How does a small protein grip a surface that is part strand and part helix, with greasy side chains lying among charged ones? Backbone groups need hydrogen-bond partners, nonpolar patches need cover, and charges cannot be buried carelessly. This is the problem posed by an ABM domain-containing protein from Acetobacter.

Target: MSEEITVVAFVKAKPGAEQQVADAMKGCVAPTRQEAGNLSYVPQKDQDDPQTFVFVERWVSRQSLNEHMETPHFKAMIASVQDLLDAPVTVHVLKPLAGV

Starting minibinder, the first working design: SLSAEEVVELLEKNGKVFIIYEELSEEEVRKLAKKVRKELSKKYKLLVKQRMEDDGYVIYRSMFYDSETKELLELILSVRKESEKKKKQ

Co-folded model of the target and the binder:
């Protein structure tokens, strides 16, 4: 059964590429929020590590996240940062710990 | 079952590869995914890396950028979880 999911995606920019990475992430916001399965999509900046950015996302299902990763706007954003990252983007699909 | 070198060749030919390994263990597919990612990273930039579990499968997903063609390459390697194999027998 599909259930709502929380997603955290870590993006680590190369030193000096932070603003370019931030701009690419921001450019993906509007088209992503238009996807029927997207509940929220918020790129965020780590306040202590200038190289670290995080998407904090909610989706109606795992399938809606998979569809998002196949969209032209997601793929265009990923391609636009191809030479700007210090590590691959990692994607974490989360649920609350039991009892919280 | 396909070797790391064969997976690399298929990905370069087709741009996207989706393989379900029927005869390998989870550990063997994990090691294979690591080897394939290492080989592809010699030529392509690994941009997205994900391990997930879905519908009784463990899935290793990667996206690479080909700077010559300006296209993304997508690799999906999967294997049924050992506990799920027993349930489906």
């Amino acid at each position: 059964m599909s259930e709502e999911i929380t997603v955290v995606a870590f993006v680590k920019a190369k030193p000096g590429a932070e603003q370019q990475v931030a701009d690419a992430m921001k450019g993906c916001v509007a088209p992503t929020r238009q996807e029927a399965g997207n509940l929220s999509y918020v790129p965020q900046k780590d306040q202590d590590d200038p190289q670290t950015f995080v998407f904090v996302e909610r989706w109606v299902s795992r399938q809606s996240l998979n569809e998002h990763m196949e969209t032209p706007h997601f793929k265009a954003m990923i391609a636009s940062v191809q030479d700007l990252l210090d590590a691959p983007v990692t994607v974490h699909v989360l649920k609350p710990l039991a009892g919280v | 079952s396909l070797s790391a070198e064969e997976v690399v060749e298929l990905l370069e030919k087709n741009g996207k590869v989706f393989i379900i390994y029927e005869e390998l263990s989870e550990e063997e597919v994990r090691k294979l995914a690591k080897k394939v990612r290492k080989e592809l990273s010699k030529k392509y930039k690994l941009l997205v890396k994900q391990r997930m579990e879905d519908d009784g499968y463990v899935i290793y997903r990667s996206m690479f950028y080909d700077s010559e063609t300006k296209e993304l390459l997508e690799l999906i390697l999967s294997v049924r979880k050992e506990s799920e194999k027993k349930k489906k027998q």

All structures and outcomes here are computed, and none has been checked by experiment. Substitutions always refer to the binder.

Q: Round 1 makes K49Y/E74Y. K49, on strand 2, pairs its backbone with target V89; E74, on strand 4, sits near the like-charged target E70. What is the predicted verdict?

A: Unfavorable: weaker binding is expected. No reliable complex emerges, so neither tyrosine can be assessed separately.

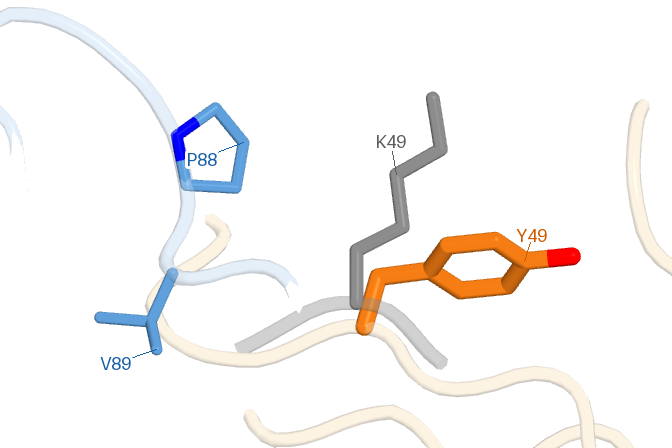
K49Y near target P88 and V89, with the old side chain gray, the new one orange and target residues blue. Here and below, any dashes link polar atoms that lie close in one sampled model; only those that persist from model to model count as bonds in the text.

Q: Round 2 makes L46I/K49Q/L72Y. Besides K49's backbone pairing, L46 rests on target P88 and L72 on target K75. Does this favor binding or disfavor it?

A: Disfavors it, by prediction. The binder's placement becomes uncertain, leaving the cause open.

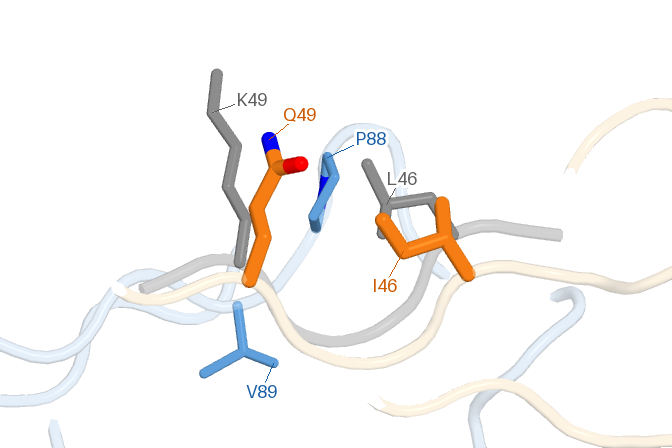
K49Q and L46I near target P88 and V89.

Q: Round 3 makes K49A/R61Q/E74Q, altering the same K49 and E74 along with R61, which lies against target M69 from strand 3. Where does the variant stand?

A: Behind the working design in predicted binding, with no dependable docking. Removing the like charge beside target E70 is not enough in this combination.

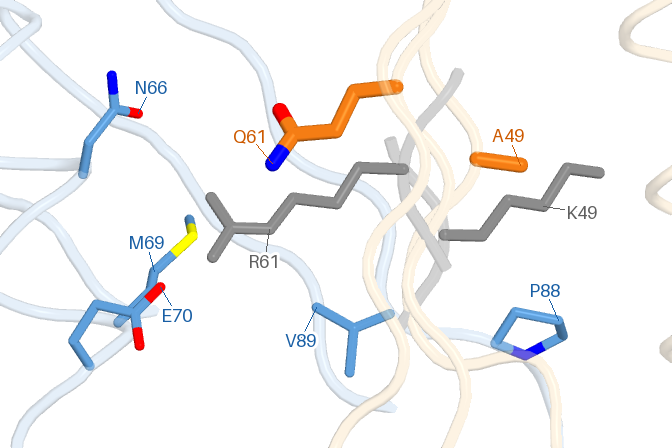
K49A and R61Q with target N66, M69, E70, P88 and V89.

Q: Round 4 makes M52N/M63V. M52 grazes target R62 and N66, while M63 leans on target F74. What is the verdict?

A: Unfavorable: modelled binding weakens and the fit is unresolved. Valine may be too short to reach that ring.

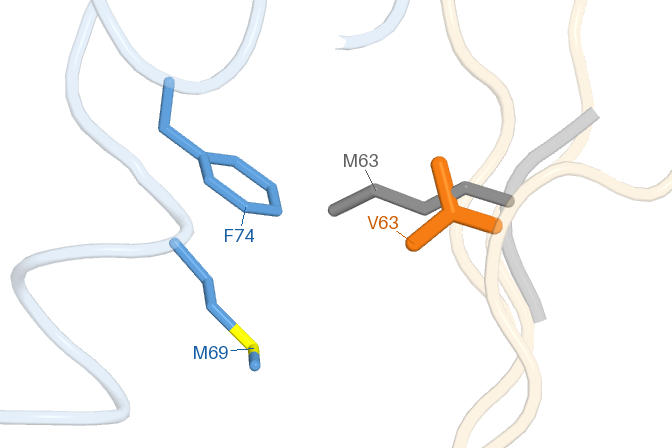
M63V with target M69 and F74.

Q: Round 5 makes K49E/Y65W. K49 pairs with target V89, and Y65, on strand 3, touches target A79 and Q82. Is binding favored?

A: Strongly favored, by prediction, and this becomes the working design. E49 retains the backbone pairing. W65 keeps both neighbors and adds a hydrogen bond to target Q82, whose backbone now also bonds to binder K45. The broad indole plausibly covers this helix better, though E49 may share the credit.

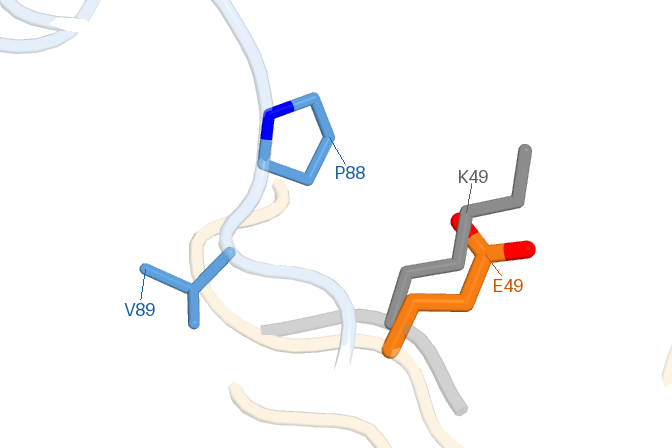
K49E near target P88 and V89.

Q: Round 6 makes Q50A/M52I/D54A along strand 2. Q50 touches target M69 and V91, M52 touches target R62 and N66, and D54 meets that same pair, hydrogen-bonding to N66. Where does this land?

A: Far ahead in computed binding, and all are carried forward. A50 stays against target V91, I52 reaches target L65, and A54 stays against target R62. Binder K45 gains a bond to target L85's backbone. Compact nonpolar side chains may let the strand settle closer.

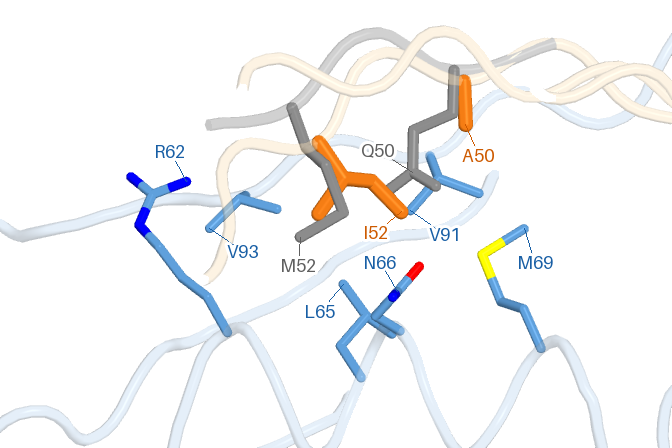
M52I and Q50A with target R62, L65, N66, M69, V91 and V93.

Q: Round 7 makes N14Y/A54D/K88L. A54 touches target R62; the helical binder residues N14 and K88 have no lasting target contact. What is the verdict?

A: Indifferent: no real change is predicted, so the working design stays. D54 also touches target R62, suggesting that round 6 owed more to positions 50 and 52.

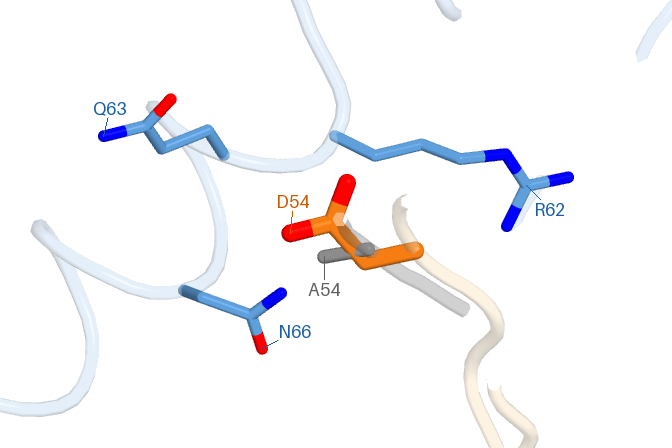
A54D with target R62, Q63 and N66.

Q: Round 8 makes K45W/R61S/M63W. K45 bonds to the backbone of target Q82 and L85, R61 engages target N66, M69 and E70, and M63 meets target F74. Does this help or hurt?

A: It hurts predicted binding greatly, and no convincing complex forms. Lost polar bonds and crowding by tryptophan are both plausible causes.

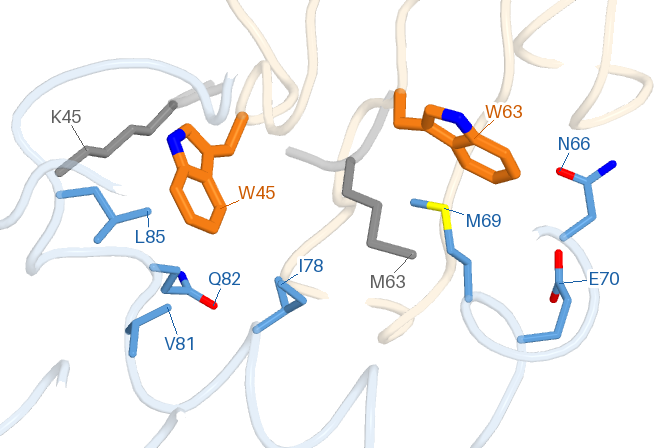
K45W and M63W with target N66, M69, E70, I78, V81, Q82 and L85.

Q: Round 9 makes L46P/E49K/W65Y. L46 covers target P88, E49 pairs with target V89, and W65 contacts target A79 and Q82. How does it compare?

A: Far behind in modelled binding. K49 keeps the pairing, but P46 only brushes target P88, and Y65 loses target A79 and the hydrogen bond to Q82. Proline, lacking a backbone NH, may also distort the strand.

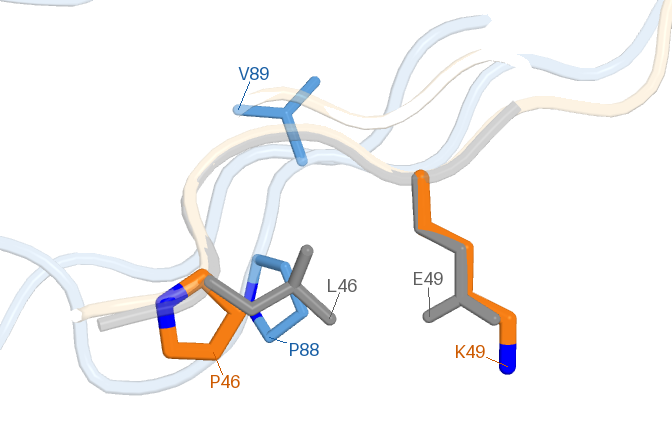
E49K and L46P near target P88 and V89.

Q: Round 10 makes L46I/L47M/E53T. L46 touches target P88; L47 lies against target I78 and Q82 and pairs with V89; E53 has a backbone hydrogen bond with target R62. What is the verdict?

A: Unfavorable: weaker predicted binding. Those contacts survive, M47 adds target V81 and L85, and T53 bonds further with target R62. Binder R61 loses its bond to target N66, but the contacts do not clearly explain the decline.

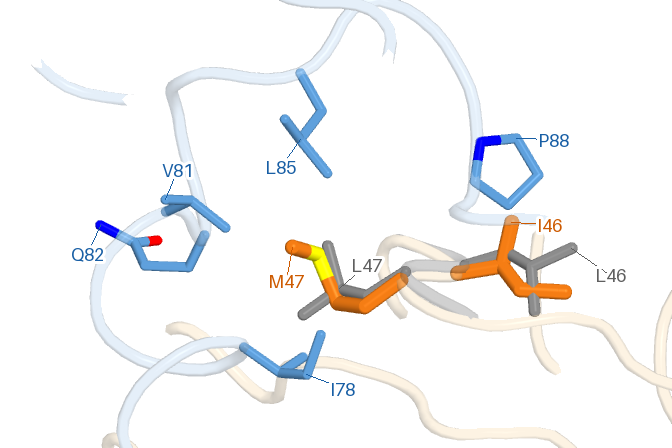
L47M and L46I with target I78, V81, Q82, L85 and P88.

Q: Round 11 makes L47A/E53D/E74I. L47 and E53 are placed as before, and E74 now has a salt bridge with target K75. Is binding favored or disfavored?

A: Disfavored, computationally. The backbone bonds persist, but A47 no longer reaches target I78 or Q82, I74 cannot form the salt bridge, and binder W65 loses its hydrogen bond. Strand pairing probably needs side-chain support.

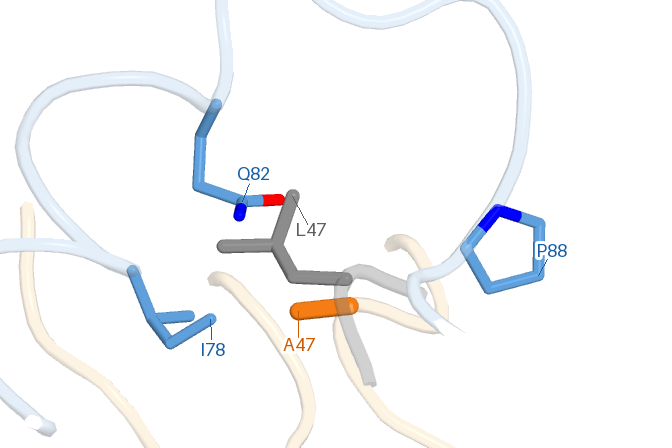
L47A with target I78, Q82 and P88.

Q: Round 12 makes K16R/I19V/D55G. K16, on strand 1, forms a salt bridge with target E70 near target K75. I19 has no stable target contact, and loop residue D55 skims target Q63. Where does this stand?

A: Ahead in predicted binding, and it becomes the working design. R16 keeps the bridge, V19 and G55 make no regular contact, and binder M63 now reaches target I78. Arginine's broader charged group or a more pliable loop might help; neither is isolated.

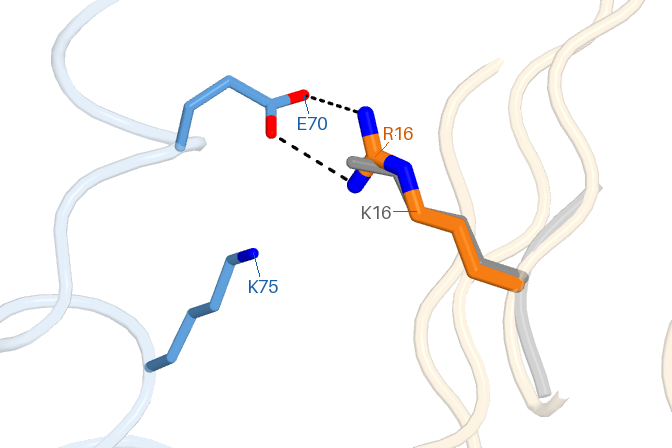
K16R with target E70 and K75.

Q: Round 13 makes V17L/V36A/T69K, at strand, helix and loop positions with no persistent target contact. What is the verdict?

A: Indifferent: modelled binding is about level, and the variant is set aside. The new residues also stay off the interface, which probably explains the tolerance.

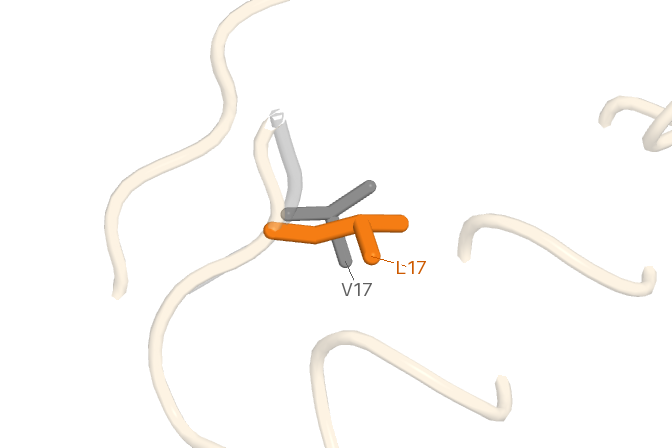
V17L, with no target residue close enough to draw.

Q: Round 14 makes K45Q/W65T. K45 bonds to the backbone of target Q82 and L85, near the like-charged target K14; W65 covers target A79 and Q82. Does this help or hurt?

A: It hurts considerably, by prediction, leaving no trustworthy placement. Both residues hold target Q82, so changing them together may release that end of the interface.

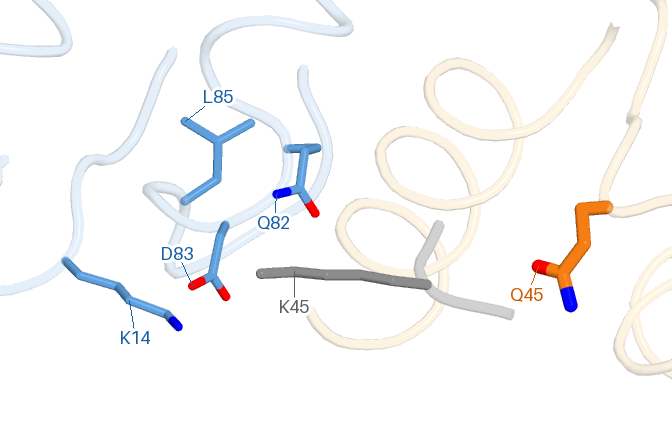
K45Q overlaid on the earlier design's pose, with target K14, Q82, D83 and L85.

Q: Round 15 makes R16K/W65Y. R16 bridges to target E70, while W65 touches target A79 and hydrogen-bonds to target Q82. How does it compare?

A: Far behind in computed binding. K16 keeps the bridge, but Y65 again loses A79 and the hydrogen bond. Since lysine served at position 16 through round 6's gain, losing tryptophan is the likelier cause.

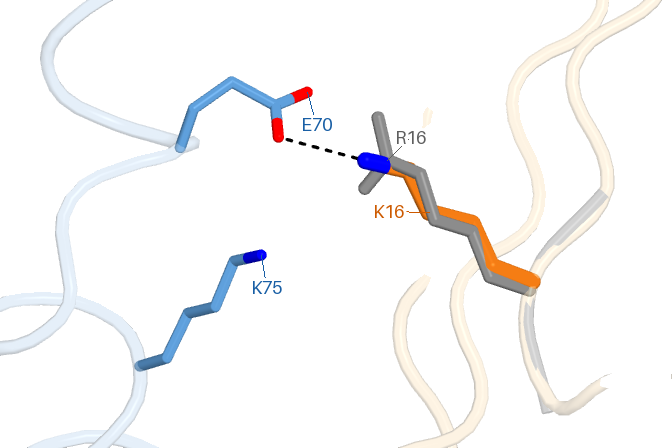
R16K with target E70 and K75.

Q: Round 16 makes V48I/E49A/I59L. V48 contacts target I78, E49 pairs with target V89, and I59 just reaches target N66. What is the verdict?

A: Unfavorable: much weaker binding is predicted, with no settled arrangement. Position 48 may lack room for isoleucine, or glutamate may matter at 49; the contacts cannot decide.

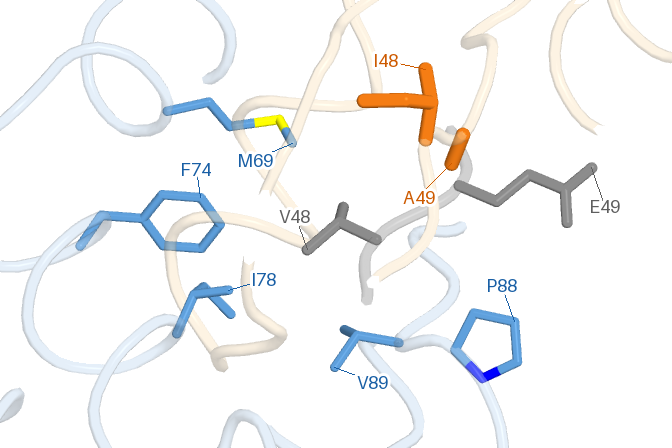
V48I and E49A overlaid on the earlier design's pose, with target M69, F74, I78, P88 and V89.

Q: Round 17 makes R61K/M63F/I76P. R61 bonds to target N66, covers M69 and bridges to E70. M63 meets target F74 and I78, and I76 grazes target E70. Is binding favored?

A: Heavily disfavored, by prediction, and the docking is unreliable. Proline may disrupt strand 4, lysine offers fewer hydrogen-bond donors, and phenylalanine is less adaptable than methionine.

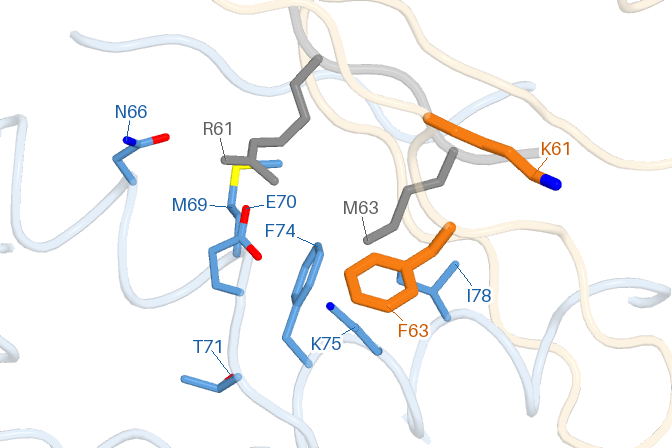
R61K and M63F overlaid on the earlier design's pose, with target N66, M69, E70, T71, F74, K75 and I78.

The best design comes from round 12 and carries K16R/I19V/K49E/Q50A/M52I/D54A/D55G/Y65W. Its modelled interface is confident, and its predicted binding is far better than the start's.

Final sequence: SLSAEEVVELLEKNGRVFVIYEELSEEEVRKLAKKVRKELSKKYKLLVEARIEAGGYVIYRSMFWDSETKELLELILSVRKESEKKKKQ

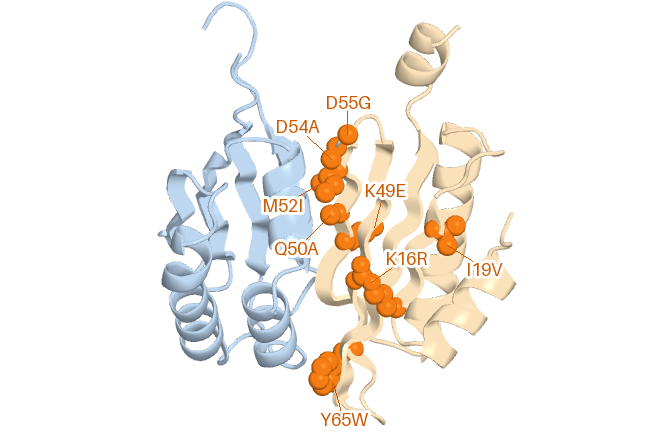
The final complex, with the target pale blue, the binder pale orange and side chains that differ from the start as orange spheres.

The predictions favor a binder strand paired with target V89 through positions 47 and 49, with glutamate at 49 in the best design. Nonpolar side chains support it: L46 on target P88, L47 and V48 on target I78, and compact A50 and I52 on target V91 and L65. Over the target's helices, they favor tryptophan at 65 for A79 and Q82, and flexible methionine at 63 for F74 and I78. Polar anchors complete the fit: binder K45 to the backbone of target Q82 and L85, R61 and R16 to target E70, and E74 to target K75.

The predictions argue against shrinking binder positions 47 or 65, putting aromatics at 63, replacing K45 or R61, and placing proline in the strands. Each of these was tried alongside other substitutions, so the individual assignments remain inferences.